The starting design was a 75-residue minibinder that laid two helices across a mostly helical face of its target, a hemerythrin-like domain-containing protein from Methanomicrobiales.

Target sequence: MAQNVIDILKQEHEMVLSQLSELSSTGTSNREQKYTTMKENLIPHMIGEEQAVYPKLMDSGMKEMALESIEEHNAVKTLLSQLDSASTSEEDVWVAKITVIQENVQHHISEEEEHIFPEMQQKMSSSDLSSLGSSYEEAKKSAMPMAAR

Starting binder sequence: NPLSPSELTIIFAAPYAFVMGLIRDLREERKRVAEEGRNTGNEEEAERAIARIDARMRPLKRIAFAILQIIIALD

The predicted pose of the binder on its target:
Amino acid sequence: MAQNVIDILKQEHEMVLSQLSELSSTGTSNREQKYTTMKENLIPHMIGEEQAVYPKLMDSGMKEMALESIEEHNAVKTLLSQLDSASTSEEDVWVAKITVIQENVQHHISEEEEHIFPEMQQKMSSSDLSSLGSSYEEAKKSAMPMAAR
Amino acid sequence: NPLSPSELTIIFAAPYAFVMGLIRDLREERKRVAEEGRNTGNEEEAERAIARIDARMRPLKRIAFAILQIIIALD
């Protein structure tokens, strides 16, 4: 039986938040590599949600929540694109930008875990959630860099 | 010299983080109230308290969103 999608997402949320907390700390070493590693987790996570999870929410009477989550993802993507162009050698500026990303991602995660996940548990069977877990992992795999194949 | 977009980002990042901290505090209070309601069987009263917490959180979320839009627009 495939793992429940909510459990998968919660585990990935904890991992990404831990990575962002380290990146936002002043004096953190090797920020460029750590930022790349964090994006390798966060970006496929967002794509998997957009391709597998949020469409199911729209079909299950949670369309407003799904659309709001997509807009929150768009804000994250914009902030990441801006940070990709910033220099890690300007530490105070870089840390300020990653701190904004951290806070925005934390807010988005809290909204999902407090509002979306409980409603999914109420409206979807255990079998539905396991099937969605499989669909999510497949969507994530398609989003990974070609070199990782 | 006028403040650069990077200096303005630093200036706005602090109040953004502060407002988000206030929201986090309210989220923790919300969790405590929900748990107490389940544990004591006072779930209707807990739901009313949660609604009051959510009402306090809403303007903070709007302020945080406005600050975020300013930060995004600086680049």

Along binder helix 1, S6, T9, I10 and A13 met the target around V93, A96 and K97, while Y16, M20, R24 and R27 followed it from V100 to E114. From helix 2, K61 paired with target E111, I71 rested on target V100, and I72 met target L79 and Q82. The binder's terminal D75 formed a salt bridge with target K97.

All structures and binding changes here were computed, and none was checked by experiment. Each variant carried one binder mutation and was compared with the reference, the best design up to that point.

## Variant 1: R27E

R27E scored level with the starting design and was not kept. The arginine had hydrogen-bonded to target H107, touched S110 and formed salt bridges with E111 and E114. Glutamate lost all this and put a like charge near target E111. New contacts, from binder Y16 to target N104 and binder R24 to target Q106, may have compensated.

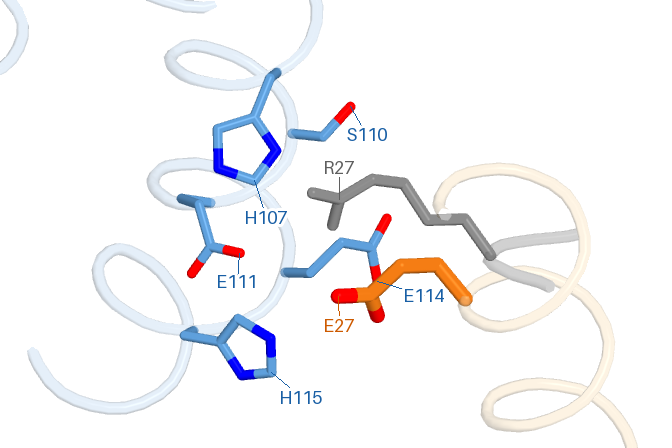
R27E, with the old side chain in gray, the new one in orange and target H107, S110, E111 and E114 in blue. Dashes in these pictures mark polar contacts in a single prediction; the text follows the consensus of the predictions, so the two can differ.

## Variant 2: Y16S

Y16S was predicted to weaken binding. The helix 1 tyrosine had lain against target V100 and E103, whereas serine offered only a hydrogen bond to E103. Other contacts shifted too, and binder R24 lost its salt bridge. A small polar group probably could not replace the surface covered by the ring.

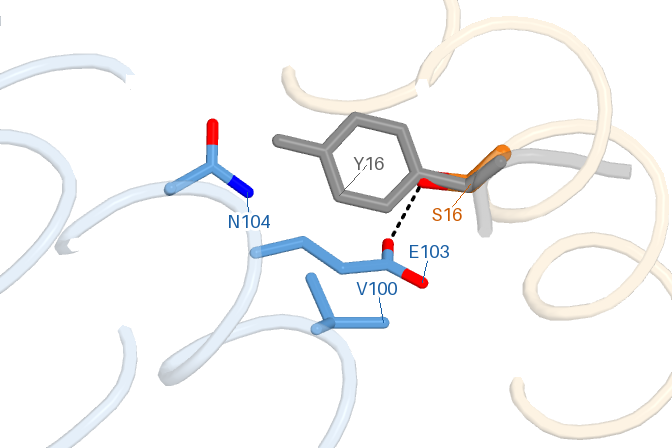
Y16S beside target V100, E103 and N104.

## Variant 3: A13L

The A13L variant scored below the reference. Leucine kept the alanine's contact with target A96 and also reached T99, so the contacts alone did not explain the drop. The space under this part of helix 1 may have favored a small side chain.

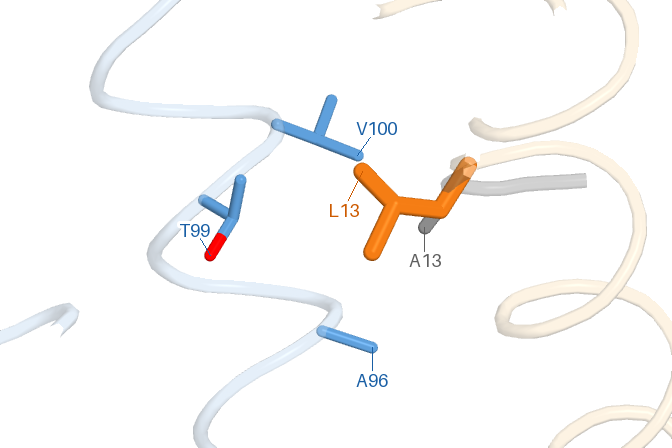
A13L with target A96, T99 and V100.

## Variant 4: I10V

I10V left predicted binding about the same, and the reference stood. Isoleucine had touched target D92 and V93, while valine, one carbon smaller, reached only V93. The contact with D92 apparently contributed little.

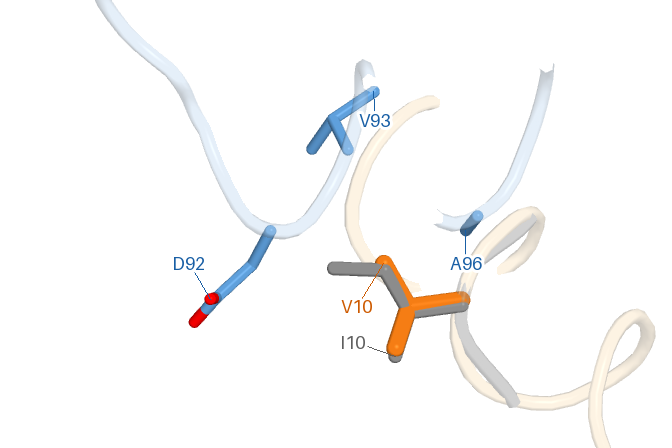
I10V near target D92, V93 and A96.

## Variant 5: M20Y

M20Y was predicted to destabilize the complex. Tyrosine met target E103 and H107 just as methionine had, but binder A13 came away from target A96. A rigid ring may have fitted less easily than flexible methionine, shifting helix 1.

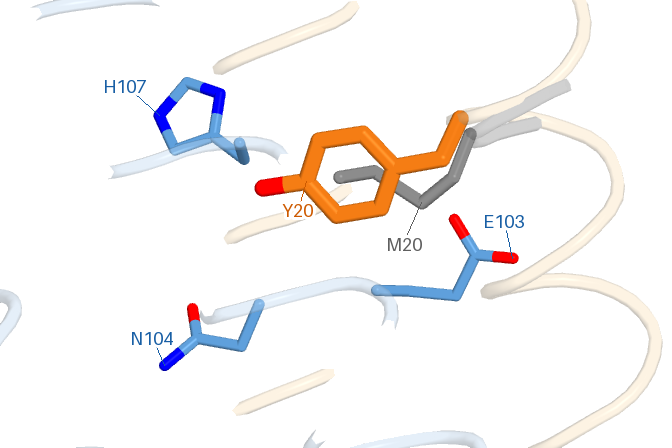
M20Y facing target E103, N104 and H107.

## Variant 6: K61N

On helix 2, K61N was expected to hurt. Lysine had leaned on target H107 and formed a salt bridge with E111, whereas the shorter, neutral asparagine only grazed them. Binder R27 also lost its hydrogen bond to target H107. Both reach and positive charge plausibly mattered here.

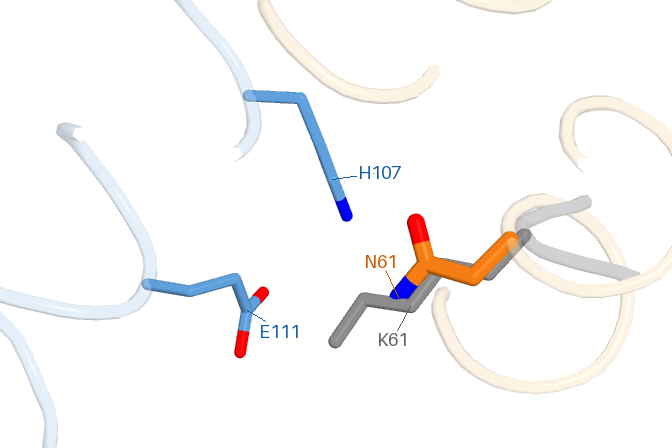
K61N with target H107 and E111.

## Variant 7: S6I

S6I, near the start of helix 1, scored below the reference. Both serine and isoleucine touched target V93, leaving no contact change to explain the result. Offering that valine a larger, hydrophobic partner brought no predicted benefit.

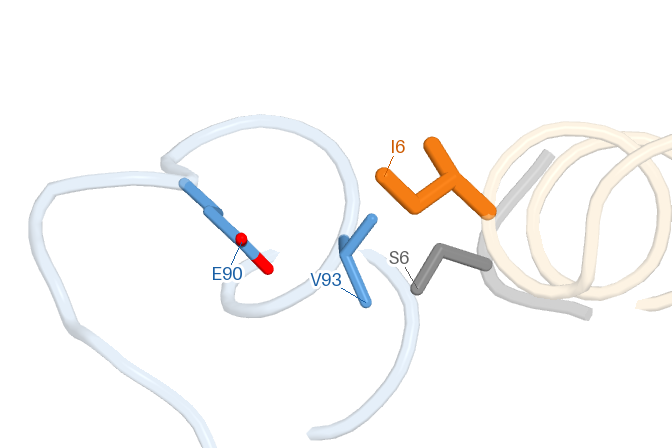
S6I next to target E90 and V93.

## Variant 8: R24H

R24H was expected neither to help nor to hurt, and it was not carried forward. The salt bridge to target E103 disappeared, and histidine found no lasting partner. Meanwhile, binder I72 picked up target A75 and binder A13 left target A96. The bridge seemed dispensable in this setting.

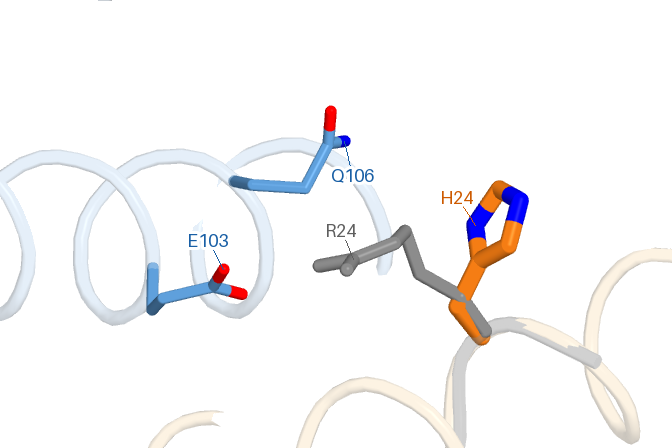
R24H opposite target E103 and Q106.

## Variant 9: L68T

L68T was predicted to weaken binding greatly. The helix 2 leucine had only brushed target A75, L79, V100 and N104. Threonine hydrogen-bonded to N104, and binder Y16 and I72 also gained contacts, but binder A13 left target A96 and binder D75 lost its bridge to target K97. Despite its light touch, leucine may have filled a largely nonpolar space that suited a polar group poorly.

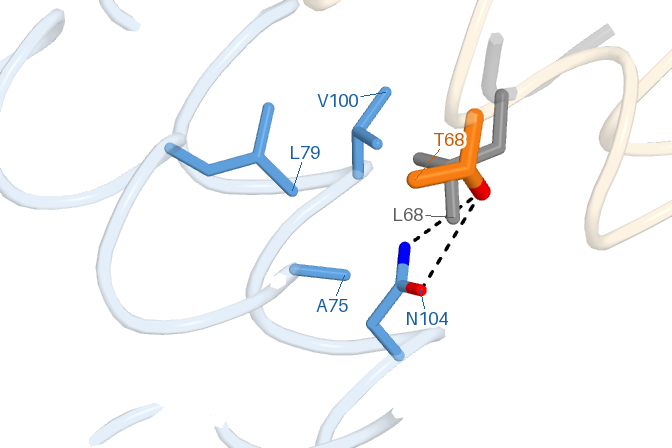
L68T among target A75, L79, V100 and N104.

## Variant 10: A17K

A17K was predicted to strengthen binding, and this variant became the reference. Alanine had scarcely reached target E103 from helix 1, whereas lysine lay against it, although binder A13 lost touch with target A96. No salt bridge was modelled for the lysine, but a longer, positive side chain beside a glutamate could have improved both packing and electrostatics.

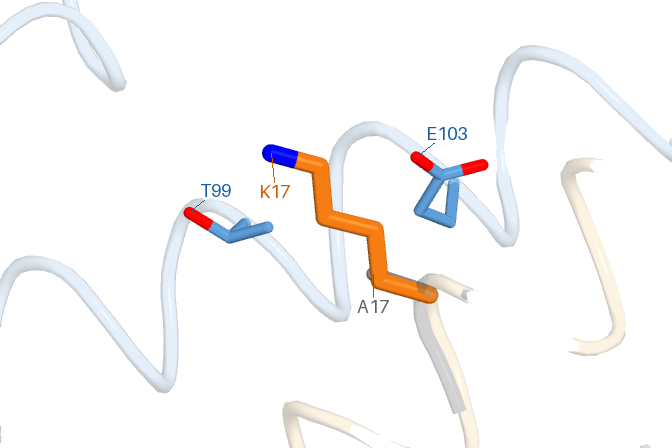
A17K alongside target T99 and E103.

## Variant 11: R24V

R24V scored below the new reference. Valine gave up the salt bridge to target E103 and made no stable contact in its place. Histidine had lost that bridge without penalty, so the bridge alone was an unlikely explanation. Valine's low helix propensity, or the presence of binder K17, might have made the difference.

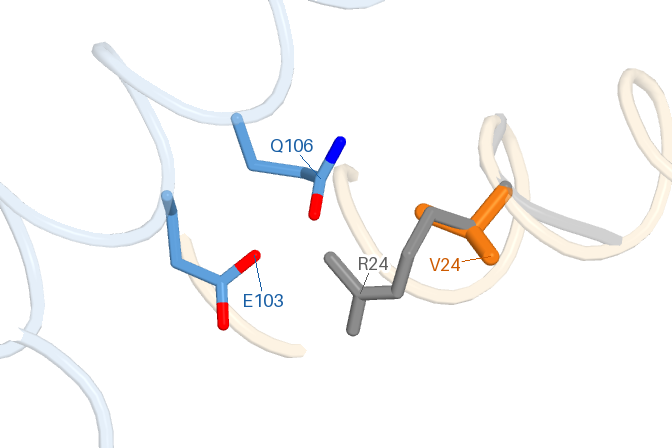
R24V with target E103 and Q106.

## Variant 12: Q69M

Predicted binding hardly changed with Q69M, so it was left behind. Neither glutamine nor methionine engaged the target consistently from this helix 2 position, which fitted the neutral result.

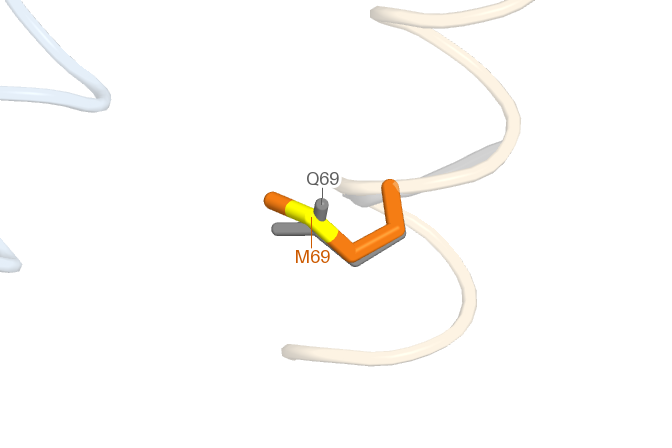
Q69M, with no target residue near enough to be drawn.

## Variant 13: I71E

I71E was predicted to destabilize the complex. Glutamate still touched target V100, but replaced a hydrophobic pairing with a charge against a nonpolar side chain, probably at a cost in desolvation. Binder D75 also lost its salt bridge to target K97, although binder A13 regained target A96.

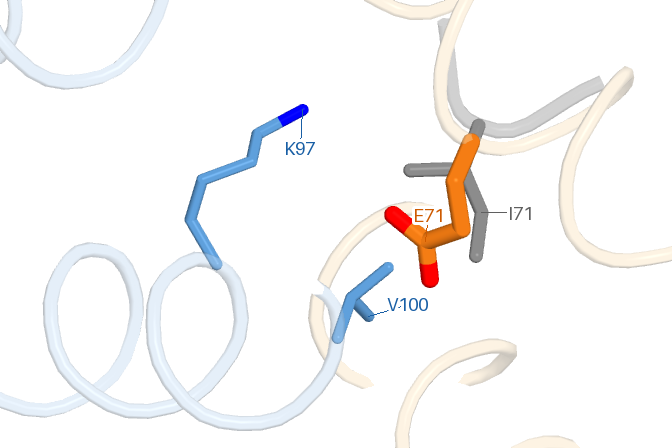
I71E beside target K97 and V100.

## Variant 14: I10Y

I10Y was expected to hurt. Tyrosine traded the isoleucine's contacts with target D92 and V93 for A96, while binder L68 settled against target L79. Since valine had retained V93 and been tolerated, the likely problem was losing that contact or accommodating the ring.

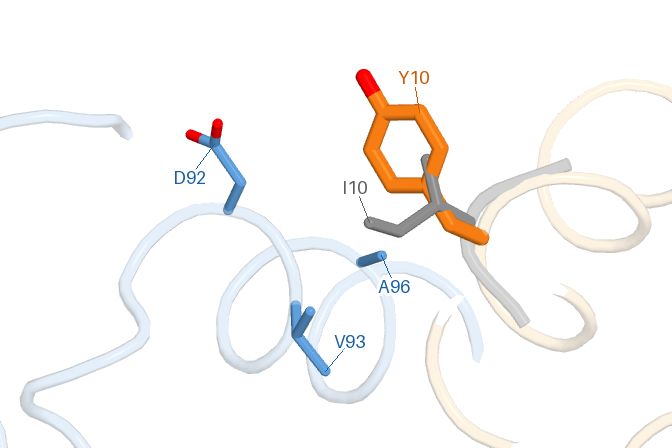
I10Y with target D92, V93 and A96.

## Variant 15: L68K

With L68K, the design scored below the reference. Lysine engaged target A75 and N104 more closely than leucine had and hydrogen-bonded to N104. Elsewhere, binder K31 gained a salt bridge to target E114, while binder K61 left target H107. As with threonine, a new hydrogen bond apparently did not repay putting a polar group near target L79 and V100.

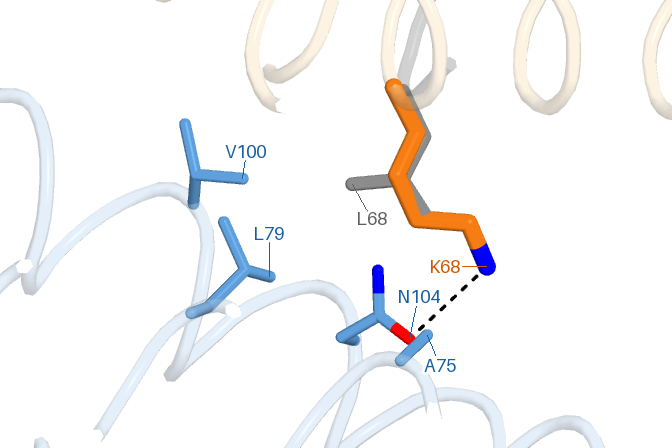
L68K amid target A75, L79, V100 and N104.

## Variant 16: S6Y

S6Y was predicted to weaken binding. Tyrosine touched target V93 as serine had, so the contacts again gave no explanation. Together with S6I, the result suggested that bulk was unwelcome at this end of helix 1.

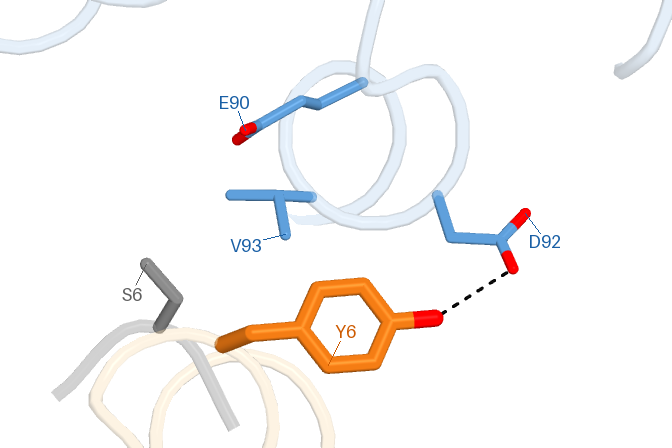
S6Y near target E90, D92 and V93.

## Variant 17: P15K

P15K was predicted to stabilize the complex and joined A17K in the reference. Neither proline nor lysine had a consistent target partner, so the effect was probably indirect. Proline lacks the backbone NH that a helix uses for hydrogen bonding, and replacing it may have relaxed helix 1, though the added charge could also have contributed. Binder A13 and I72 gained contacts with target A96 and T78, respectively, while binder S6 left target V93 and binder R27 lost its hydrogen bond to target H107.

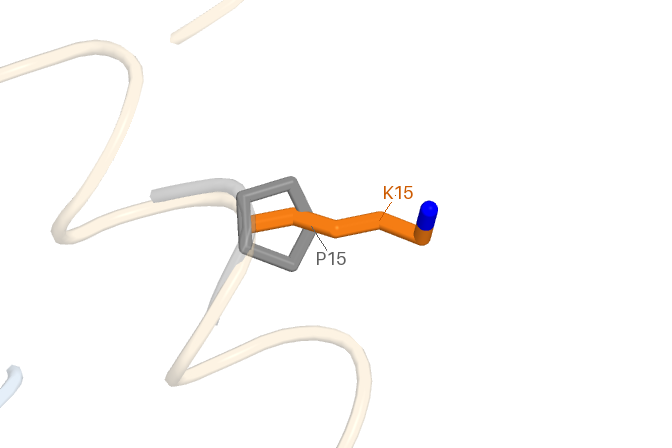
P15K, with no target residue close enough to show.

## Variant 18: D75N

D75N scored on a par with the reference and was not adopted. At the binder's C terminus, asparagine stayed against target Q82 and exchanged the salt bridge to target K97 for a hydrogen bond. Binder S6 also returned to target V93. A neutral polar partner seemed sufficient for that lysine.

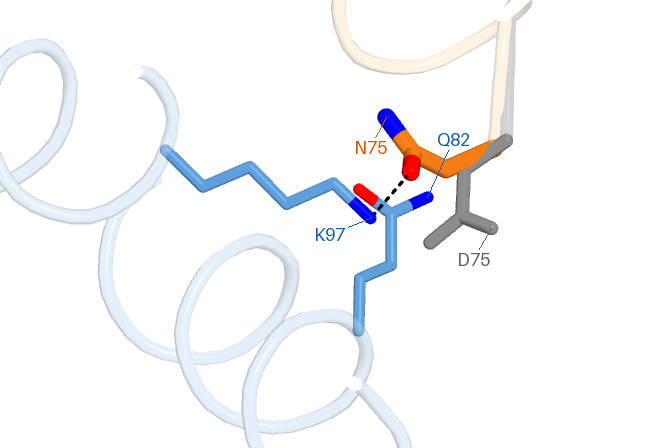
D75N with target Q82 and K97.

## The final design and what the target favored

The best design carried A17K and P15K. It scored far above the start, and its interface was predicted with confidence.

Final binder sequence: NPLSPSELTIIFAAKYKFVMGLIRDLREERKRVAEEGRNTGNEEEAERAIARIDARMRPLKRIAFAILQIIIALD

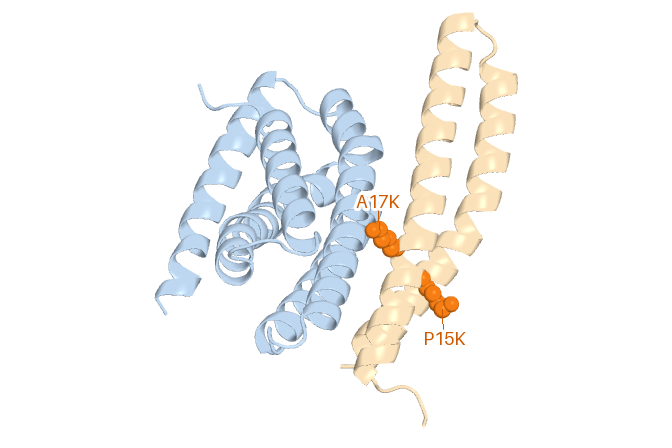
The final complex, with the target in pale blue, the binder in pale orange and the P15K and A17K side chains as orange spheres.

The predictions favored nonpolar cover around target V100 and L79, supplied by the binder's aromatic Y16 and aliphatic L68 and I71. Beside target E103 and H107, they favored flexible methionine at binder position 20 and lysine at 17, with another lysine at 61 reaching target E111. Binder position 10 suited isoleucine or valine against target V93, positions 6 and 13 did best small, and position 15 preferred lysine to proline despite having no steady contact.

The salt bridges from binder R24, R27 and D75 could each be given up without a clear predicted cost, although valine at 24 was disfavored. The other changes to avoid were extra bulk at binder positions 6, 10, 13 and 20, a short neutral residue at 61, and small polar or charged replacements at 16, 68 and 71, even when they added a hydrogen bond.